Student: The starting design is a 69-residue minibinder: MRRRYSYYPLPFPSFDEALEILRELRRRLPGVPFRIETRAGSPPRIGFLSSNPEDSIDVVEEILRELRR

Its target is a Nudix hydrolase domain-containing protein from the Parcubacteria group: MLTMKMLQQYIERRFYRYLLPVARLYWFLLRPLRQGARCLIVAQGCVLLIQNTYQRQGVWDLPGGRMDKDESPEAAAIREVREEVGLVVTAATRLGEWYTERDYKRDTIHFYLAELPHMLPVTIDPMEIAVAAWYPLTELPGLLDAAAHKALELYAAAERSIPA

This is the structural model for those sequences.
């Protein structure tokens, strides 16, 4: 005569035996797309660039990072700017997005533009940011991260589309 | 050939002061690209791309004298 405990263990083993392959397939098919946001901050013909602490020295990037769960890309861009460089940006304009696949990861990077009337002082988070600089747009550094390069291309294209 | 930034020898006491100096530098030396940078744990510095960095340094010192007096 089966006890309730023995019956429950039997059901659990049969449940996991049939559901584990389905769960693995489900997990493989739904492996998370990585989503991030970057913010291109422009003021008086300069752009704010950073070097993070975890990249090789000399690579310039934009402030930004991964989106939190249920966070909009705009909210992520604004939050990361505040956290990394101490700037409070109240609104940012969507500049575009860039889908990439590297090392079997699927990444979407959302680019936002914040145009400020003046260059602002920055307060960097030393845990994440090694260097921050306002760079003139006419003399960008030679070693830009691919995402930063893409955002600047989108910015240049958007500037050409705006009537004088 | 890619040029390198030369820096004013001393850091500035604050980012606000560095930005004020940079604004005047851009007005007085409009053909010279400038950048303002800060490193973790360090005060800000101003860099410039100039074939004669001593001229740019002299202009920074002139501005500083004007702002402090």
């Amino acid at each position: 005569m089966l006890t309730m405990k023995m019956l429950q263990q039997y059901i659990e083993r049969r449940f996991y035996r049939y559901l584990l392959p389905v769960a693995r397939l489900y997990w493989f098919l739904l492996r998370p797309l990585r989503q991030g946001a970057r913010c291109l901050i422009v003021a008086q013909g300069c752009v704010l660039l950073i070097q993070n602490t975890y990249q090789r020295q000399g690579v310039w990037d934009l402030p930004g990072g991964r989106m939190d769960k249920d966070e909009s890309p705009e909210a992520a861009a604004i939050r990361e700017v505040r956290e990394e460089v101490g700037l409070v940006v109240t609104a940012a304009t969507r500049l575009g997005e860039w889908y990439t696949e590297r090392d079997y990861k699927r990444d979407t990077i959302h680019f936002y533009l914040a145009e400020l009337p003046h260059m602002l002082p920055v307060t960097i988070d030393p845990m994440e940011i090694a260097v921050a600089a306002w760079y003139p747009l006419t003399e960008l550094p030679g070693l830009l991260d691919a995402a930063a390069h893409k955002a600047l291309e989108l910015y240049a294209a958007a500037e050409r589309s705006i009537p004088a | 050939m890619r040029r390198r930034y030369s820096y004013y020898p001393l850091p500035f006491p604050s980012f606000d002061e560095a930005l004020e100096i940079l604004r005047e530098l851009r007005r007085r030396l409009p053909g010279v690209p400038f950048r303002i940078e800060t490193r973790a744990g360090s005060p800000p510095r101003i860099g410039f791309l100039s074939s004669n960095p001593e001229d740019s340094i002299d202009v920074v010192e002139e501005i500083l004298r004007e702002l402090r007096r």

How does the binder sit?

Tutor: Its second strand pairs with a target strand, Ile36 and Thr38 making backbone hydrogen bonds to the target's Trp134 and Ala132. From its first helix, Phe15, Leu19 and Leu22 cover the target loop from Met119 to Val122. All structures and outcomes here are computed, with no experiment to confirm them.

Student: Is the binder substitution Asp16→Glu bad news for binding?

Tutor: No, it is predicted to be good news, and this mutant becomes the reference, the design to build on and beat. Both side chains rest against the target's Pro121 from the first helix. Glutamate's extra reach may help, but the contacts show no clear reason.

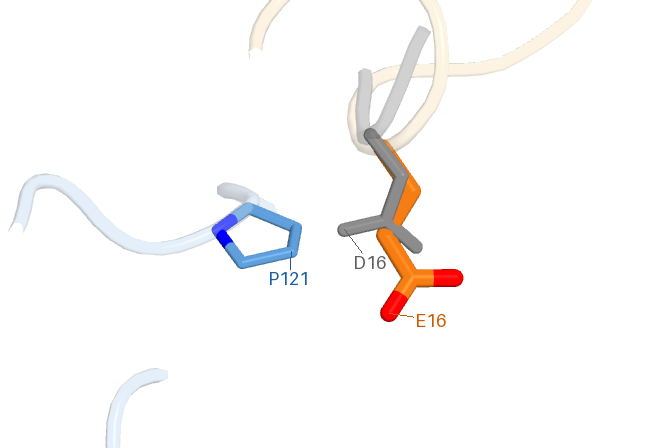
Asp16→Glu beside target Pro121, with the old side chain gray, the new one orange and the target blue. Here and below, any dashes link polar atoms that lie close in one sampled model; the description keeps to bonds found in a majority of the models.

Student: Can Arg23→Phe/Pro33→Asp out-bind the reference?

Tutor: No, it falls far short in the prediction. Phe23 meets the target's Gln44 and Met119, where arginine has no stable partner. Asp33 gains a hydrogen bond to target Thr138 but puts a negative charge beside target Glu139. Repulsion is plausible, though the pair does not isolate it.

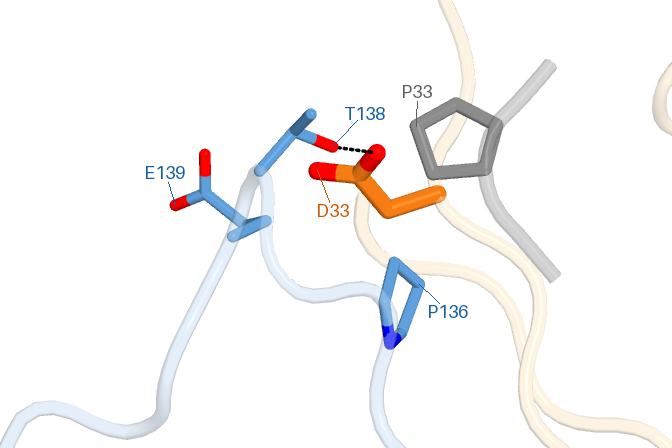
Pro33→Asp with target Pro136, Thr138 and Glu139.

Student: Which way does binding move with Leu19→Met/Pro33→Val?

Tutor: Predicted binding moves sharply downward. Leu19 touches the target's Met119, Leu120 and Pro121, whereas methionine keeps only Met119. Val33 retains target Glu139 and adds Pro136, but may loosen a loop that proline stiffens. Either substitution could be responsible.

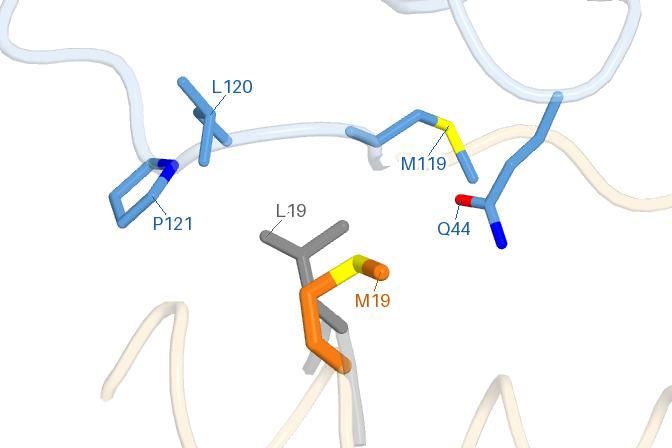
Leu19→Met with target Gln44, Met119, Leu120 and Pro121.

Student: Briefly, Leu19→Val/Arg35→His and binding?

Tutor: The pair improves it, as modelled, and both substitutions carry forward. Val19 also keeps only target Met119, while the binder's Phe15 now reaches Met119 and Leu120, perhaps using room the smaller valine leaves. His35 preserves arginine's hydrogen bond and packing with target Tyr135. Neither earns the credit alone.

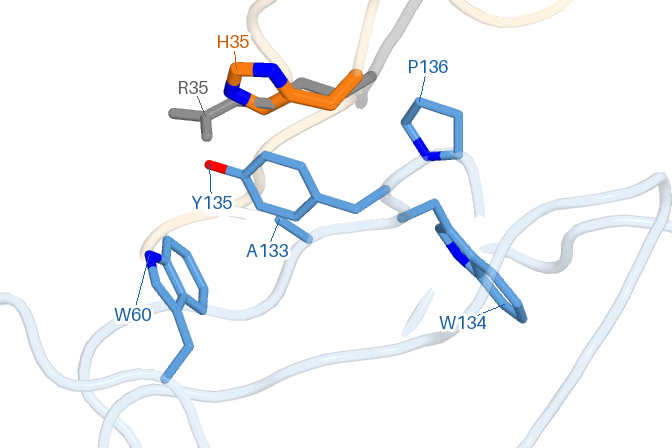
Arg35→His with target Ala133, Trp134, Tyr135 and Pro136.

Student: Is Glu16→Gln/Ala40→Val an upgrade or a downgrade?

Tutor: A predicted downgrade. Position 16 now has no lasting target contact with either side chain. Val40 keeps alanine's contact with target Pro126 and adds Ile124. Bulk in this binder loop or the lost charge may matter, but the contacts do not settle it.

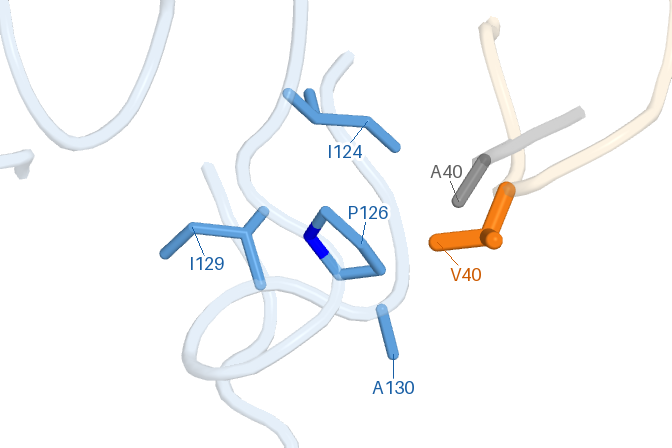
Ala40→Val with target Ile124 and Pro126.

Student: Is Arg3→Met/Ala40→Leu bad news for binding?

Tutor: Yes, very bad news in the prediction, which cannot place the binder reliably. Methionine cannot form Arg3's salt bridge to target Glu139, and leucine may crowd the spot where alanine meets target Pro126. Both ideas are inferences from the reference.

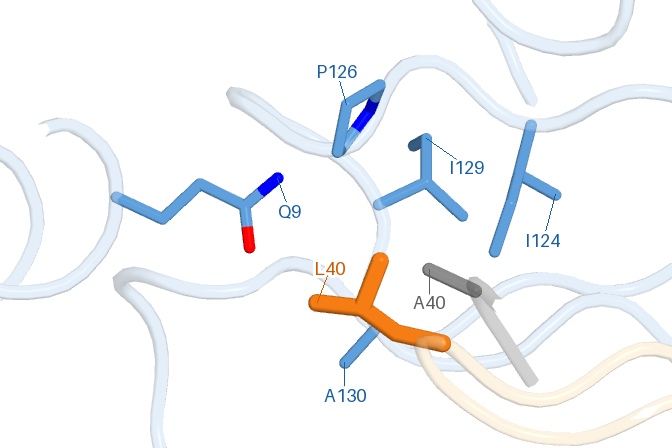
Ala40→Leu with target Ile124, Pro126, Ile129 and Ala130.

Student: Can Tyr7→Phe/Arg39→Leu bind better than the reference?

Tutor: No, it is predicted to fall far short, with no trustworthy bound arrangement. In the reference, Tyr7 grazes target Tyr135 and Arg39 lies against target Val131. The mutant loses a hydroxyl and a positive charge, but which matters is unclear.

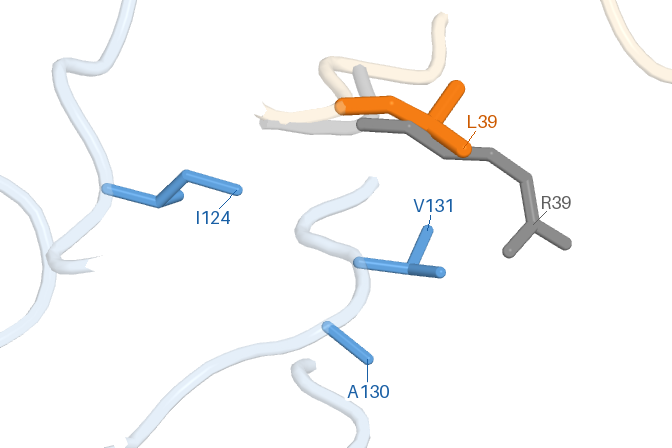
Arg39→Leu with target Ile124, Ala130 and Val131.

Student: In which direction does Glu17→Leu/His35→Trp take binding?

Tutor: Upward, as computed, making this the new reference. Position 17 has no consistent target contact before or after. Trp35 gives up histidine's hydrogen bond to target Tyr135 but still lies against it, while the binder's Tyr5 loses touch with that tyrosine. The broader indole ring may cover it better.

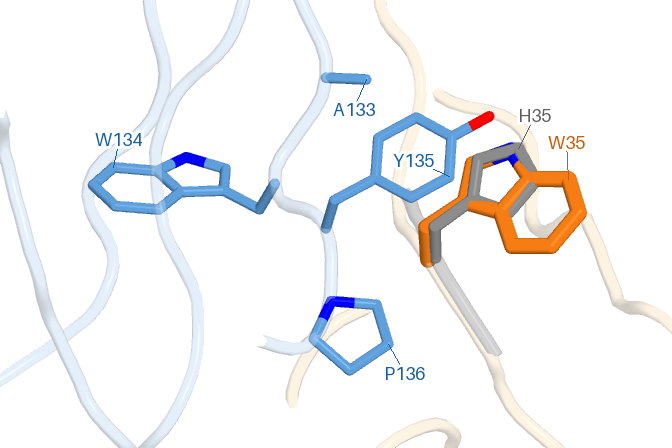
His35→Trp with target Trp134, Tyr135 and Pro136.

Student: In short, what does Arg26→Ile/Pro33→Ala do to binding?

Tutor: It severely impairs predicted binding, leaving the binder's placement uncertain. Isoleucine cannot reproduce Arg26's hydrogen bond to the backbone of target Gln44, and alanine removes the rigid ring beside target Glu139. Either loss could contribute.

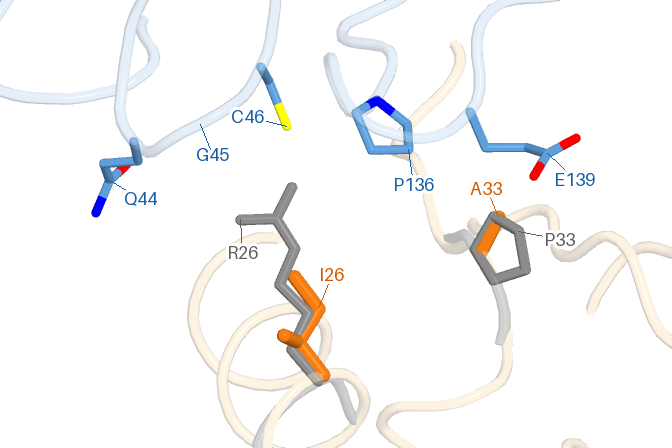
Arg26→Ile/Pro33→Ala laid onto the reference's pose, with target Gln44, Cys46, Pro136 and Glu139.

Student: Is Arg23→Phe/Thr38→Ile an upgrade or a downgrade?

Tutor: A predicted upgrade, and both substitutions join the reference. Arg23 only brushes target Gln44, whereas phenylalanine settles against Gln44 and Met119. Ile38 keeps threonine's backbone bond to target Ala132 and its contact with Val122, which a nonpolar side chain may suit better. Their shares are unresolved, but Phe23's presence here casts more suspicion on its earlier partner, Asp33.

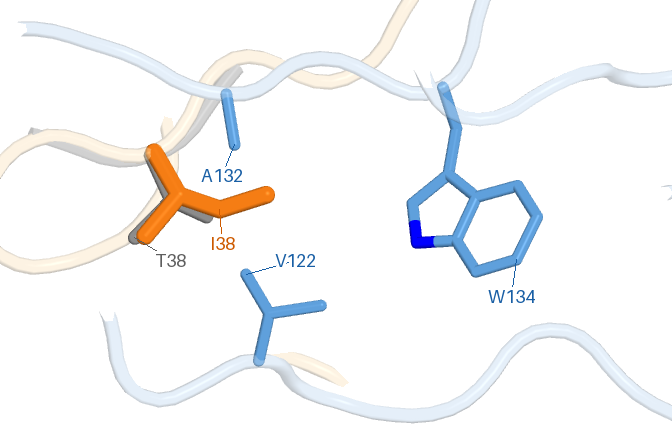
Thr38→Ile with target Val122, Ala132 and Trp134.

Student: Is Tyr5→His/Ala40→Leu bad news?

Tutor: Yes, binding is expected to weaken. His5 loses tyrosine's faint contact with target Pro141 and Gly142. Leu40 adds target Pro126 to alanine's contact with Ile124, while the binder's Arg26 loses its bond to target Gln44. Enlarging position 40 again accompanies a decline, though always alongside another substitution.

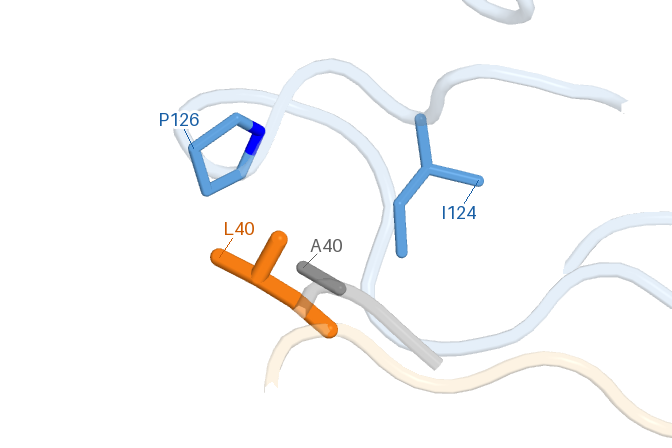
Ala40→Leu with target Ile124 and Pro126.

Student: Can Pro13→Asn/Pro33→Asp out-bind the reference?

Tutor: No, its computed binding falls far short. Neither residue at 13 holds on to the target. Asp33 again puts like charges together at target Glu139, and the binder's Arg26 loses its hydrogen bond. Removing both prolines may also slacken the loops.

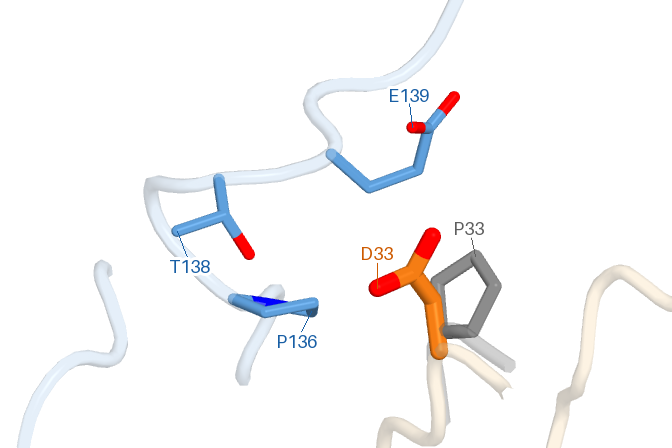
Pro33→Asp with target Pro136, Thr138 and Glu139.

Student: Which way does binding go with Pro33→Asp alone?

Tutor: Downward, in the prediction. The binder's Phe34 gains a backbone hydrogen bond to target Glu139, but Arg3 loses its salt bridge there, and Arg26 its bond to target Gln44. Aspartate is therefore unfavorable by itself, plausibly through repulsion or lost rigidity. The steeper drop with Asn13 suggests that substitution adds a cost.

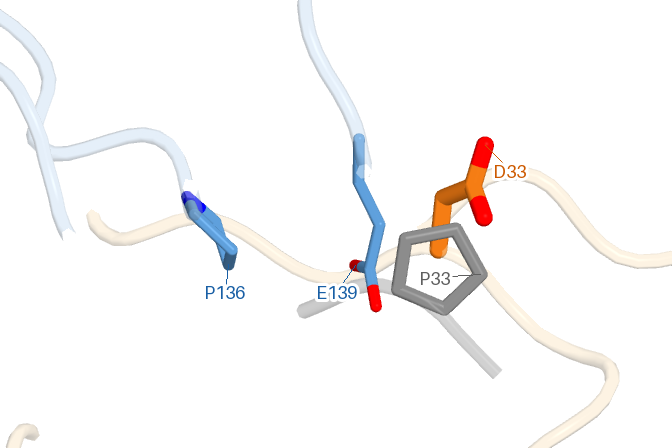
Pro33→Asp with target Pro136 and Glu139.

Student: Briefly, Trp35→His and binding?

Tutor: It impairs modelled binding. Histidine restores the hydrogen bond to target Tyr135, and the binder's Tyr5 returns to that ring. However, Leu22 and Arg26 on the binder's helix lose their holds on target Met119 and Gln44. This isolated reversal favors tryptophan, suggesting that its broad surface is worth more here than the hydrogen bond.

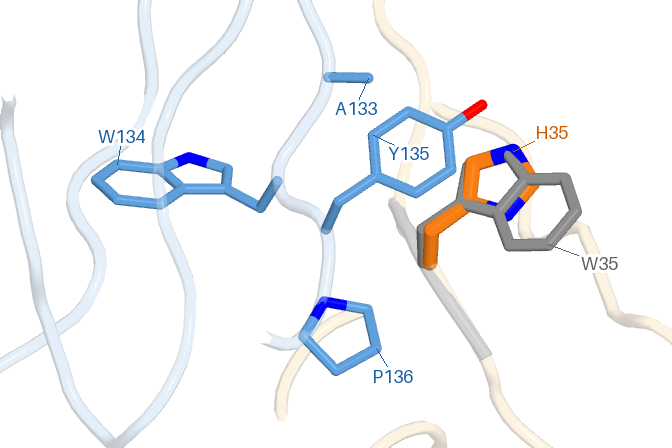
Trp35→His with target Trp134, Tyr135 and Pro136.

Student: Is Met1→Pro an upgrade or a downgrade?

Tutor: Neither; it is a predicted sideways move, and the reference stands. Neither residue engages the target from this end of the chain, which probably explains the indifference.

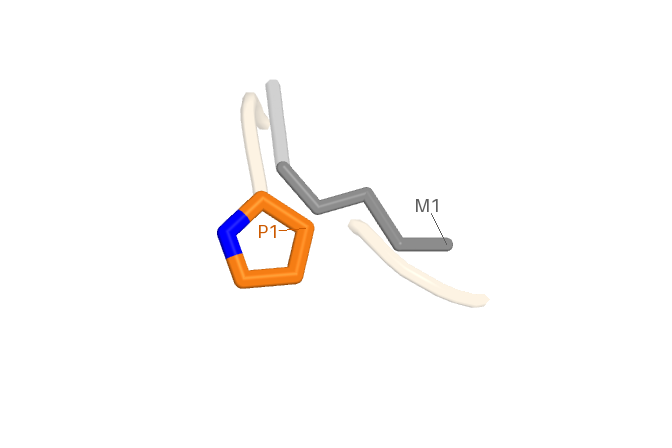
Met1→Pro, with no target residue near enough to draw.

Student: Is Ile46→Leu/Asp55→Tyr bad news for binding?

Tutor: Yes, according to the prediction. Position 46 in the third strand and position 55 in the second helix have no persistent target contacts in either design, so the interface offers no explanation. An effect on the binder's own fold is possible.

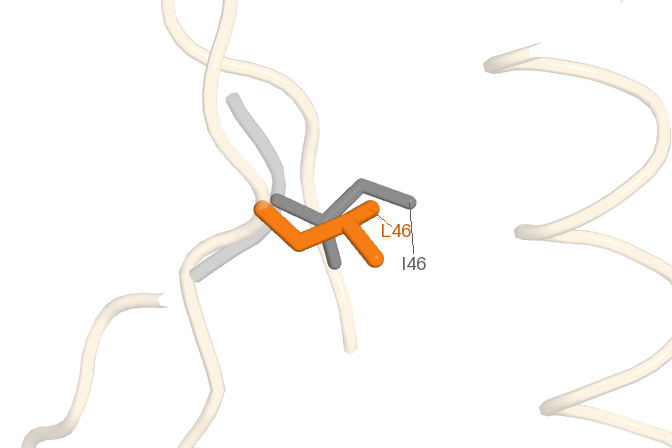
Ile46→Leu, with no target residue near enough to draw.

Student: Can Phe23→Glu/Trp35→His out-bind the reference?

Tutor: No, it ties in predicted binding, so the reference stays. Glu23 trades phenylalanine's packing against target Gln44 and Met119 for a hydrogen bond to Gln44, and His35 again bonds to target Tyr135. Since His35 alone is unfavorable, glutamate appears to compensate.

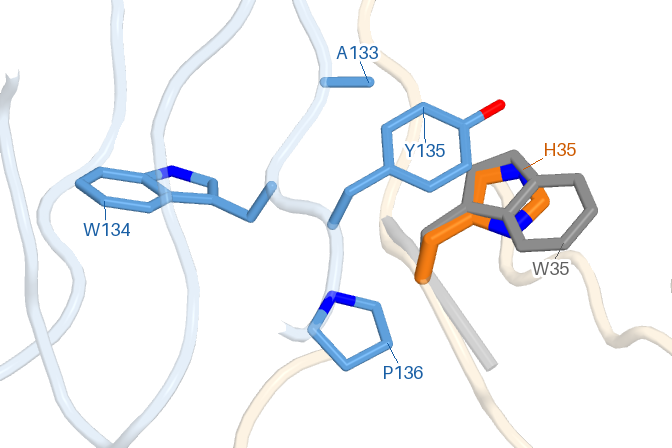
Trp35→His with target Ala133, Trp134, Tyr135 and Pro136.

Student: Which design comes out best overall?

Tutor: The one carrying Asp16→Glu/Glu17→Leu/Leu19→Val/Arg23→Phe/Arg35→Trp/Thr38→Ile, which has a confidently modelled interface and is predicted to bind far better than the start. Its sequence is: MRRRYSYYPLPFPSFELAVEILFELRRRLPGVPFWIEIRAGSPPRIGFLSSNPEDSIDVVEEILRELRR

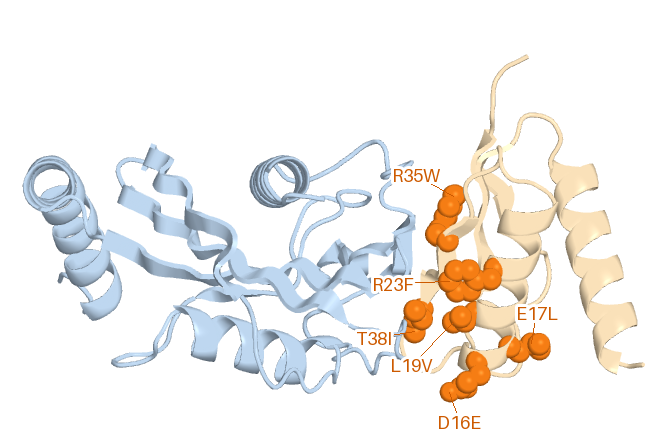
The final complex, with the target pale blue, the binder pale orange and side chains that differ from the start as orange spheres.

Student: What does this target want from a binder?

Tutor: The predictions favor a binder strand paired through positions 36 and 38 with target Trp134 and Ala132, bearing tryptophan at 35 against target Tyr135 and perhaps isoleucine at 38 against Val122. They favor a nonpolar helix face, with Phe15, Val19 and Leu22 around target Met119. Binder position 23 can meet target Gln44 through phenylalanine's packing or, at least alongside His35, glutamate's hydrogen bond.

At the edges, they favor keeping the binder's Arg3 and Pro33 by target Glu139, and its Arg26 bonded to the backbone of target Gln44. The clearest thing to avoid is aspartate at 33. Enlarging the binder's Ala40 or replacing its Arg3, Arg26 or Arg39 also looks risky, though that evidence comes only from paired substitutions.